The most distinctive feature of this site is a glutamate near the end of a helix, met by three arginines from the antibody's heavy chain. It belongs to the target, the hydrogenase maturation factor HypA, which helps deliver nickel to hydrogenase enzymes. The binder is an antibody Fv, a heavy and a light variable domain. The two sequences come first, with residues numbered sequentially along each chain.

Target, HypA: MHELAVTESLLKTATEYALENDAKKVTSLNLLIGTLSGIVDDSVQFYWDMISADTICSQAKLNIERQPAKFKCQSCQTEYALDGELSPCPNCGSVNIRVIAGDEFLLQSIEIEK

Starting antibody, heavy then light: VH: QVQLQESGPGLVKPSETLSLTCTVSGGSSSRSLRRLGWIRQPPGKGLEWIGSIFRSELTYYNPSLKSRVTISVDTSKNQFSLKMNSMTAADTAVYYCARALRQKSKKNLIDLFYAFEYWGQGTLVTVSS VL: QSALTQPPSVSGAPGQRVAISCTGSSANFGRGGNVHWYQQLPRTAPKLLIYGNNKRPSGVPDRFSGSQSGTSASLVITGLQPEDEADYFCQSYVFAERTIVFGTGTKVTVL

Backbone model:
């Protein structure tokens, strides 16, 4: 459900920008999605394939760049990355941490065919 | 040069409907009403986005205002309009129309930015009994 | 509706450097996000100063620069001039909700 609303927003935005440029077709969407966003690639792809059919974006490729999770310990100010699991600060063991990257969802650009 | 000019009443009574228009002129395509938005600013306070229209019927609204706002275009008059129902004293503000950057394709690539490049001078709307 | 957080004011003497922060929620504001900045001189409409994090429109002096890292963006003014005394607003776009959000605003005072 959440992924459907996001995917609808992708289609609307890509279509509007393509039409502004007199495109005949949208061939690619370039996305940045954080690993902590709660957005699953397969769910976005599933909804995209469904809603983009019979549109200017039909069969457009989703190019997904994943932004790794990064944290900052609020106790010792250490910045660190994880492989997707939340853990205490590796320097001091504190659980007082803040996310500084990895929760993004952005459409950065589209590619078109004239 | 694109120019935007807001017009409408400076005074509105509580519970009544505000109607504002924005006239778009200048530039190479002055009759094209695309990527326009309404933004307001209460006296001494910050900017609040009301809503935008991109192309023809594609409109977006601030969720907190959506229930009482209508944004429209009239291409025959080259006008971009705001209608806001049920006005209260909290709606006293300077109302701006603005036009967002057009991102033209470069080698079939279009970068997406939502930034307002051109702004009207704004019009003060006071809600008072 | 949450606004982007900015300091209420900053000040500097002519020729100095000032920086204005803009901090958003982590959901749609981070690396790769696009933050825009507006200058609002007294009794005037906002003027686009920086777009796409760090790009200057034609006519904006190069002493204005922008950057973005994590959940924060920054506008830097070097060589501060008396005419830079104004309010400065950041702006982002929450893509999932198609919502435009402005910062709380920062008054720059030139001493």

The glutamate is target Glu20, and heavy Arg34, Arg35 and Arg102 all form salt bridges with it. Beside them, the long CDR-H3 loop lies along a target strand running through Ile110 and Ile112, pairing backbone to backbone. On the light chain, Phe95 sits among Leu10, Thr13, Phe105 and Leu107 of the target. No structure or binding effect here was measured: all are computed, the effects coming from a structure prediction model's own scoring of the interface.

The first candidate carries heavy leucine 58 to serine, built from the starting antibody. Toward the target, it is predicted to be the stronger binder, by a plain margin, and becomes the working design. Position 58 is in CDR-H2, where leucine rests against target Glu16. Serine hydrogen-bonds to that glutamate instead, and nearby heavy Tyr60 now contacts target Lys12. A polar side chain probably suits a charged neighbor better than a greasy one.

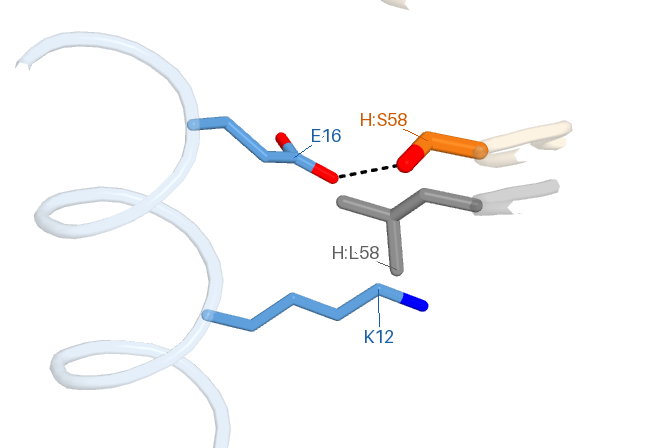
Heavy leucine 58 to serine, old side chain gray and new one orange, with target Lys12 and Glu16 in blue. In every panel, a dashed line is a polar contact in that particular model; the text follows the consensus of the predictions, so the two can differ.

The next candidate pairs heavy asparagine 108 to aspartate with light arginine 98 to leucine. Modelled in complex with the target, it is seemingly no different as a binder, so the working design stands. In CDR-H3, Asp108 keeps the backbone pairing and packing with target Ile112. In CDR-L3, Arg98 has a salt bridge with target Glu16 but also sits near the like-charged Lys12; Leu98 gives up both and leans on Ser9. Losing an attraction and a repulsion together may roughly balance.

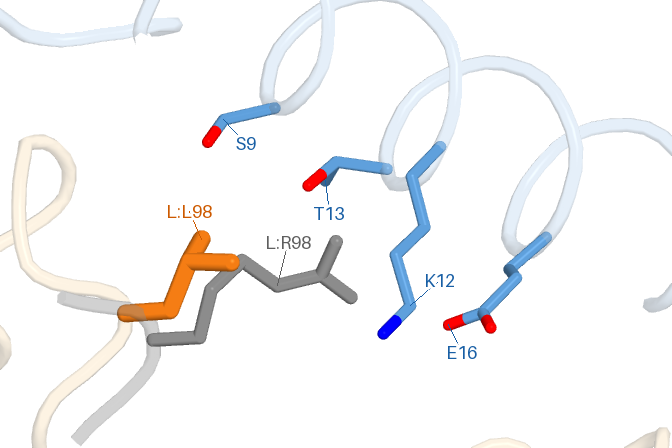
Light arginine 98 to leucine, with target Ser9, Lys12, Thr13 and Glu16.

Light glycine 33 to isoleucine with light phenylalanine 95 to glutamate, against the target: predicted strongly unfavorable. Neither substitution is kept. Phe95, in CDR-L3, packs among target Leu10, Thr13, Phe105, Leu106 and Leu107, while Gly33, in CDR-L1, only grazes Leu106. The model finds no reliable placement for the variant, so its contacts can't be read. A charged glutamate is a poor replacement in so greasy a pocket, though the isoleucine may share the blame.

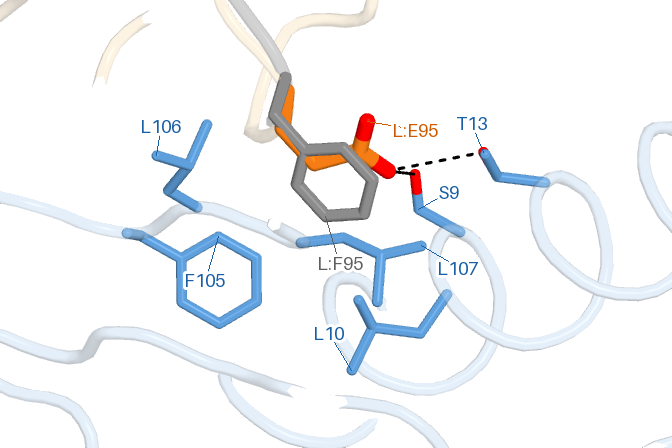
Light phenylalanine 95 to glutamate, with target Ser9, Leu10, Thr13, Phe105, Leu106 and Leu107.

Heavy phenylalanine 54 to lysine is tried alone on the working design. Toward the target, it is predicted to be the weaker binder, plainly so, and phenylalanine stays. In CDR-H2, Phe54 covers target Glu16, Tyr17 and Glu20. Lys54 holds no lasting contact, even with two glutamates close by. The likely loss is the broad aromatic surface, which the lysine's charge doesn't replace.

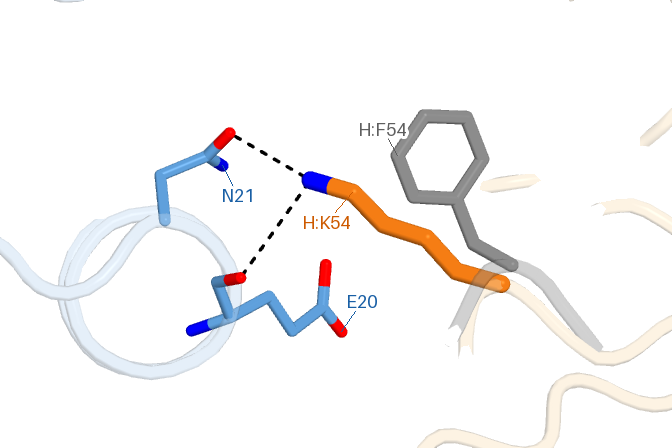
Heavy phenylalanine 54 to lysine, the old binder laid onto the new pose, with target Glu20 and Asn21.

Heavy leucine 109 to proline and heavy isoleucine 110 to tyrosine come together in CDR-H3. Modelled in complex with the target, this candidate is seemingly a much weaker binder, and it is dropped. Before the change, Leu109 packs against target Ser109 and Glu111, while heavy Ile110 touches target Tyr17, Asn21, Ile110 and Ile112 and pairs through its backbone with target Ile110. The variant has no trustworthy pose. Proline lacks the backbone hydrogen that such pairing uses, and tyrosine is bulkier than isoleucine; either could be at fault.

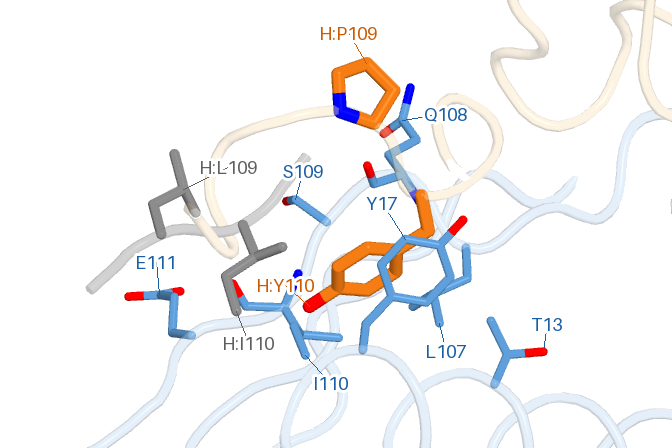
Heavy leucine 109 to proline and isoleucine 110 to tyrosine, laid onto the earlier design's pose, with target residues including Tyr17, Ser109, Ile110 and Glu111.

Heavy arginine 31 to asparagine, asparagine 108 to tyrosine and leucine 112 to isoleucine, against the target: predicted strongly unfavorable. The working design is unchanged. In CDR-H1, Asn31 loses the salt bridge Arg31 makes with target Asp22. In CDR-H3, Tyr108 reaches target Asn21 and Lys114, but its backbone pairing moves from target Ile112 to Ile110. Heavy Ile112 loses Leu112's contacts with Tyr17, Leu107, Ser109 and Ile110. The loop seems to have shifted, but three simultaneous changes hide which one is responsible.

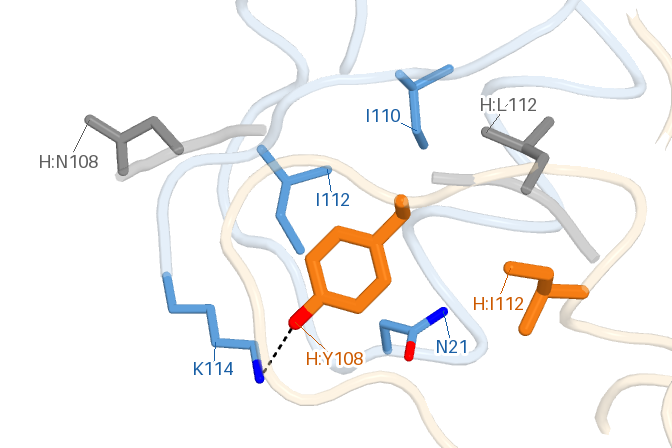
Heavy asparagine 108 to tyrosine and leucine 112 to isoleucine, the old binder laid onto the new pose, with target Asn21, Ile110, Ile112 and Lys114.

Another triple combines heavy arginine 55 to isoleucine, heavy asparagine 108 to glycine and light arginine 31 to proline. Toward the target, it is predicted to be the stronger binder, plainly, and all three substitutions join the working design. In CDR-H2, Ile55 gives up a salt bridge with target Glu20 but packs on Glu16 and Leu19. Gly108 keeps the backbone pairing with target Ile112 without a side chain. In CDR-L1, Pro31 settles on target Gln67, where Arg31 made only glancing contacts. The gain belongs to the set, not to any one member.

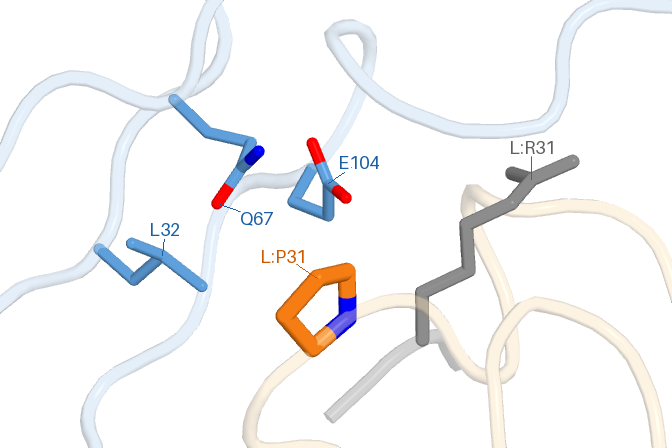
Light arginine 31 to proline, the old binder laid onto the new pose, with target Leu32, Gln67 and Glu104.

Heavy glutamine 103 to leucine is a single change in CDR-H3. Modelled in complex with the target, the variant is seemingly a much weaker binder, and glutamine is retained. Both side chains pack on target Tyr17, but with leucine the backbone hydrogen bond from position 103 to target Asn21 disappears. Losing that polar anchor may explain much of the drop.

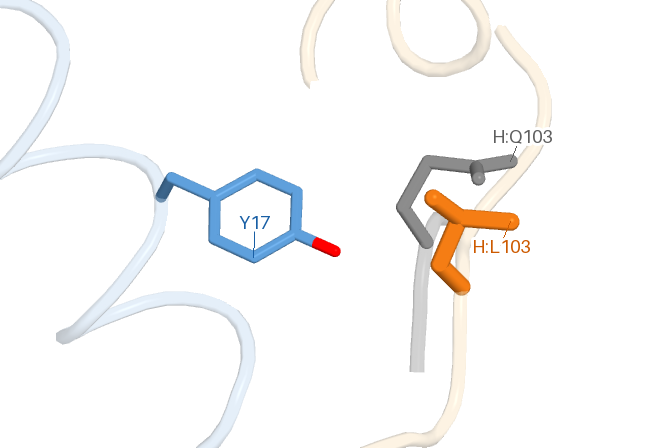
Heavy glutamine 103 to leucine, with target Tyr17.

Heavy arginine 34 to isoleucine, heavy arginine 102 to methionine and light phenylalanine 95 to tyrosine, against the target: predicted strongly unfavorable. None is carried forward. The first two remove positive charges that form salt bridges with target Glu20, from CDR-H1 and CDR-H3; the third adds a hydroxyl to the ring in the greasy light-chain pocket. No dependable pose emerges. Uncharged side chains can't replace those salt bridges, a likely part of the problem, but the tyrosine's share is unknown.

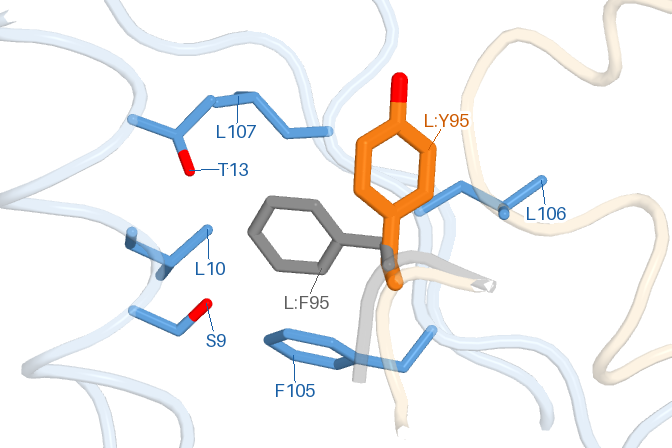
Light phenylalanine 95 to tyrosine, laid onto the earlier design's pose, with target residues including Leu10, Thr13, Phe105 and Leu107.

Heavy serine 105 to asparagine is joined by heavy glycine 108 to aspartate. Toward the target, this candidate is predicted to be much the weaker binder, so both positions revert. In the working design, Ser105 makes a backbone hydrogen bond to target Asn21 and touches target Ile112, while Gly108 pairs with Ile112 through its backbone. The variant can't be placed with confidence, so the contacts don't explain the fall. Aspartate at 108 did no evident harm earlier, in a different pairing.

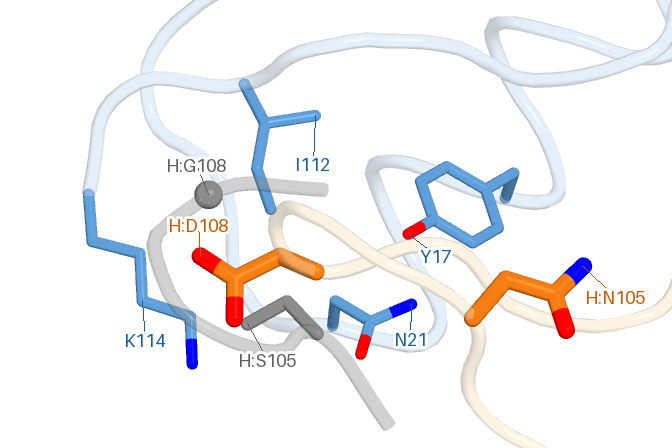
Heavy serine 105 to asparagine and glycine 108 to aspartate, with target Tyr17, Asn21, Ile112 and Lys114.

Now heavy isoleucine 55 returns to arginine, alongside heavy leucine 109 to valine and light alanine 27 to isoleucine. Modelled in complex with the target, the candidate is seemingly no different as a binder, and the working design stays put. Arg55 regains its salt bridge with target Glu20. Val109, shorter than leucine, has only slight contact with the strand, and light Ile27 loses a backbone hydrogen bond to target Asp103. Gains and losses may cancel.

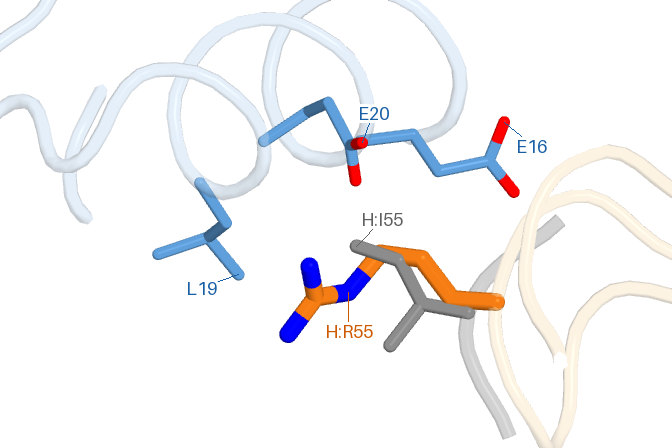
Heavy isoleucine 55 to arginine, with target Glu16, Leu19 and Glu20.

Heavy aspartate 111 to lysine with light glycine 33 to histidine, against the target: predicted favorable, by a plain margin. Both enter the working design. In CDR-H3, Lys111 touches target Gln108 and Ser109 as lightly as Asp111 did. In CDR-L1, His33 packs on target Glu104 and Leu106, where glycine offers almost nothing. The new light-chain contacts are the more visible change, but the pair was never separated.

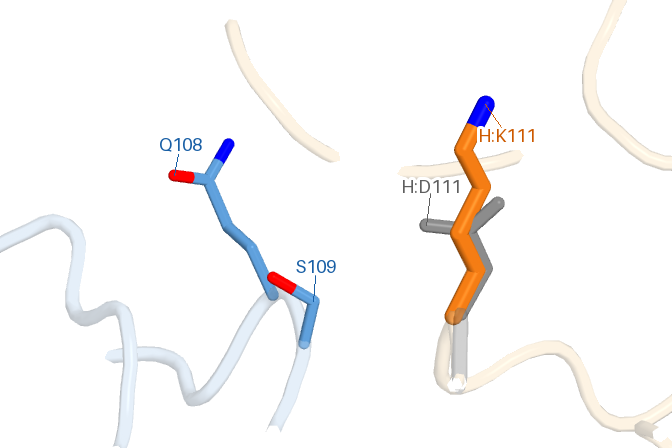
Heavy aspartate 111 to lysine, with target Gln108 and Ser109.

Heavy leucine 112 to isoleucine comes back, this time alone. Toward the target, it is predicted to be the stronger binder, again plainly, and it is adopted. Heavy Ile112 keeps its CDR-H3 backbone pairing with target Gln108 and its packing on Tyr17, Leu107 and Ser109, and adds target Ile110. The branched side chain apparently fits this greasy strip well. The earlier triple containing it fared badly, so its companions or the different background probably mattered.

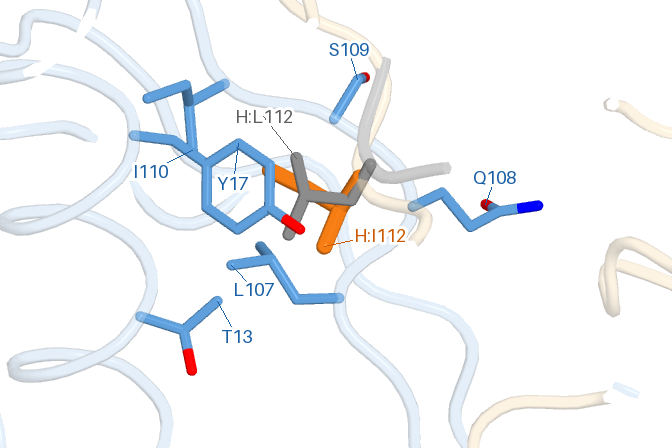
Heavy leucine 112 to isoleucine, with target residues including Tyr17, Leu107, Gln108, Ser109 and Ile110.

The next triple is heavy serine 58 to aspartate, leucine 109 to tyrosine and phenylalanine 113 to glutamine. Modelled in complex with the target, it is seemingly no different as a binder, and nothing is carried over. Asp58 gains a salt bridge with target Lys12 but sits near the like-charged Glu16. Tyr109 hydrogen-bonds to target Ser109 but leaves Glu111. Gln113 keeps the backbone hydrogen bond to Tyr17. Again, opposing effects may offset each other.

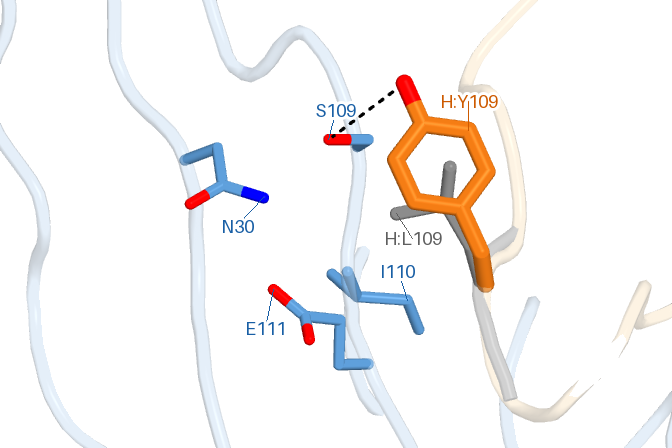
Heavy leucine 109 to tyrosine, with target Asn30, Ser109, Ile110 and Glu111.

Heavy leucine 109 to phenylalanine, against the target: no predicted effect. Leucine remains in the working design. Phe109 packs on the same target residues, Ser109 and Glu111, so one greasy side chain seems to serve here as well as the other.

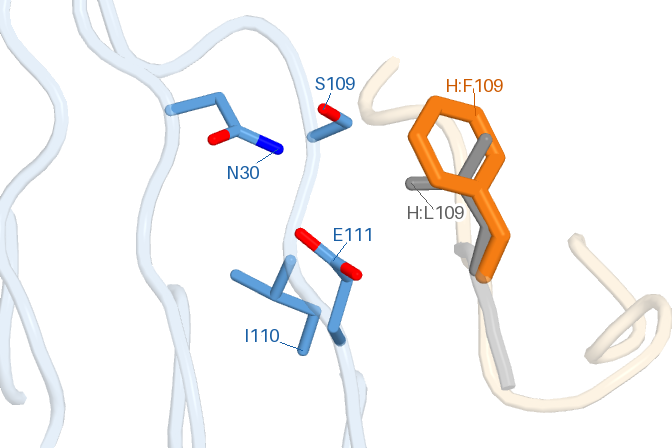
Heavy leucine 109 to phenylalanine, with target Asn30, Ser109, Ile110 and Glu111.

Heavy glycine 108 to isoleucine is tested by itself. Toward the target, it is predicted to be the weaker binder, plainly, and glycine stays. The backbone pairing with target Ile112 survives, but heavy Gln103 loses Tyr17 and Asn21, and Ser105 trades its backbone hydrogen bond to Asn21 for one to Lys114. The added bulk probably disturbs the rest of CDR-H3.

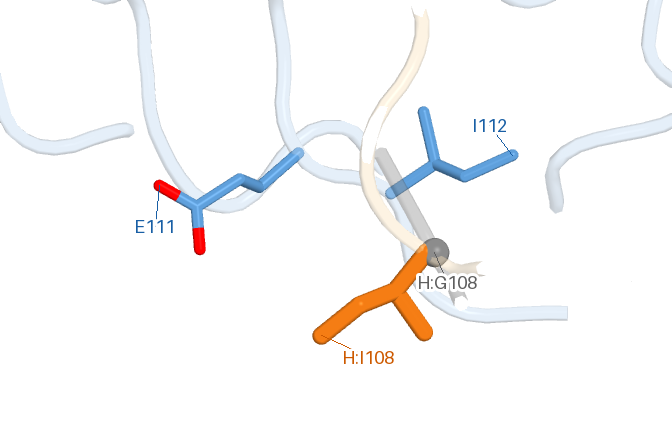
Heavy glycine 108 to isoleucine, with target Glu111 and Ile112.

The best design overall is therefore the one that adopted heavy Ile112. It also carries heavy Ile55, Ser58, Gly108 and Lys111 and light Pro31 and His33, and is predicted to bind far better than the starting antibody.

Best design, heavy then light: VH: QVQLQESGPGLVKPSETLSLTCTVSGGSSSRSLRRLGWIRQPPGKGLEWIGSIFISESTYYNPSLKSRVTISVDTSKNQFSLKMNSMTAADTAVYYCARALRQKSKKGLIKIFYAFEYWGQGTLVTVSS VL: QSALTQPPSVSGAPGQRVAISCTGSSANFGPGHNVHWYQQLPRTAPKLLIYGNNKRPSGVPDRFSGSQSGTSASLVITGLQPEDEADYFCQSYVFAERTIVFGTGTKVTVL

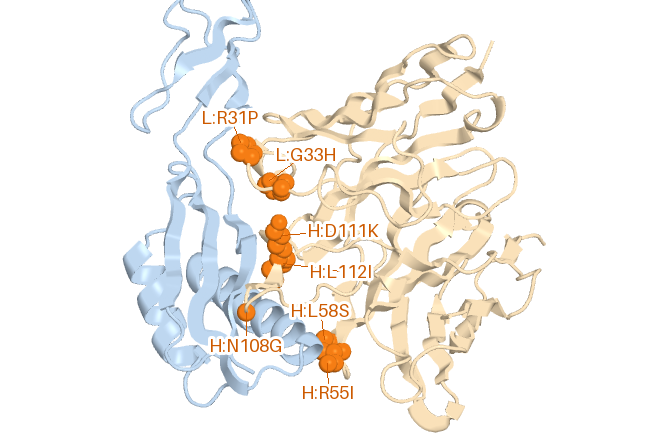
The whole final complex, target pale blue and binder pale orange, with side chains that differ from the start as orange spheres.

What do the predictions favor in a binder for this target? Around target Glu20, they favor keeping positive charge at heavy 34 and 102, though those arginines were only replaced together, along with light Phe95. Heavy 54 wants a broad aromatic rather than lysine, and heavy 58 a small polar side chain rather than leucine. Heavy 55 accepts isoleucine or arginine within mixed sets. Along CDR-H3, keep glutamine at 103 and isoleucine at 112. Glycine at 108 is the safest choice: isoleucine there is worse, and aspartate gives mixed results in combinations. Heavy 109 is forgiving of greasy or aromatic side chains, but proline there, with tyrosine at 110, accompanies a collapse. On the light chain, phenylalanine at 95 suits the greasy pocket; glutamate and tyrosine both appear only in failing combinations. Histidine at light 33 looks promising but unproven on its own. Above all, avoid stripping charge from around Glu20, putting charge into the light-chain pocket, or adding bulk where CDR-H3 runs close to the strand.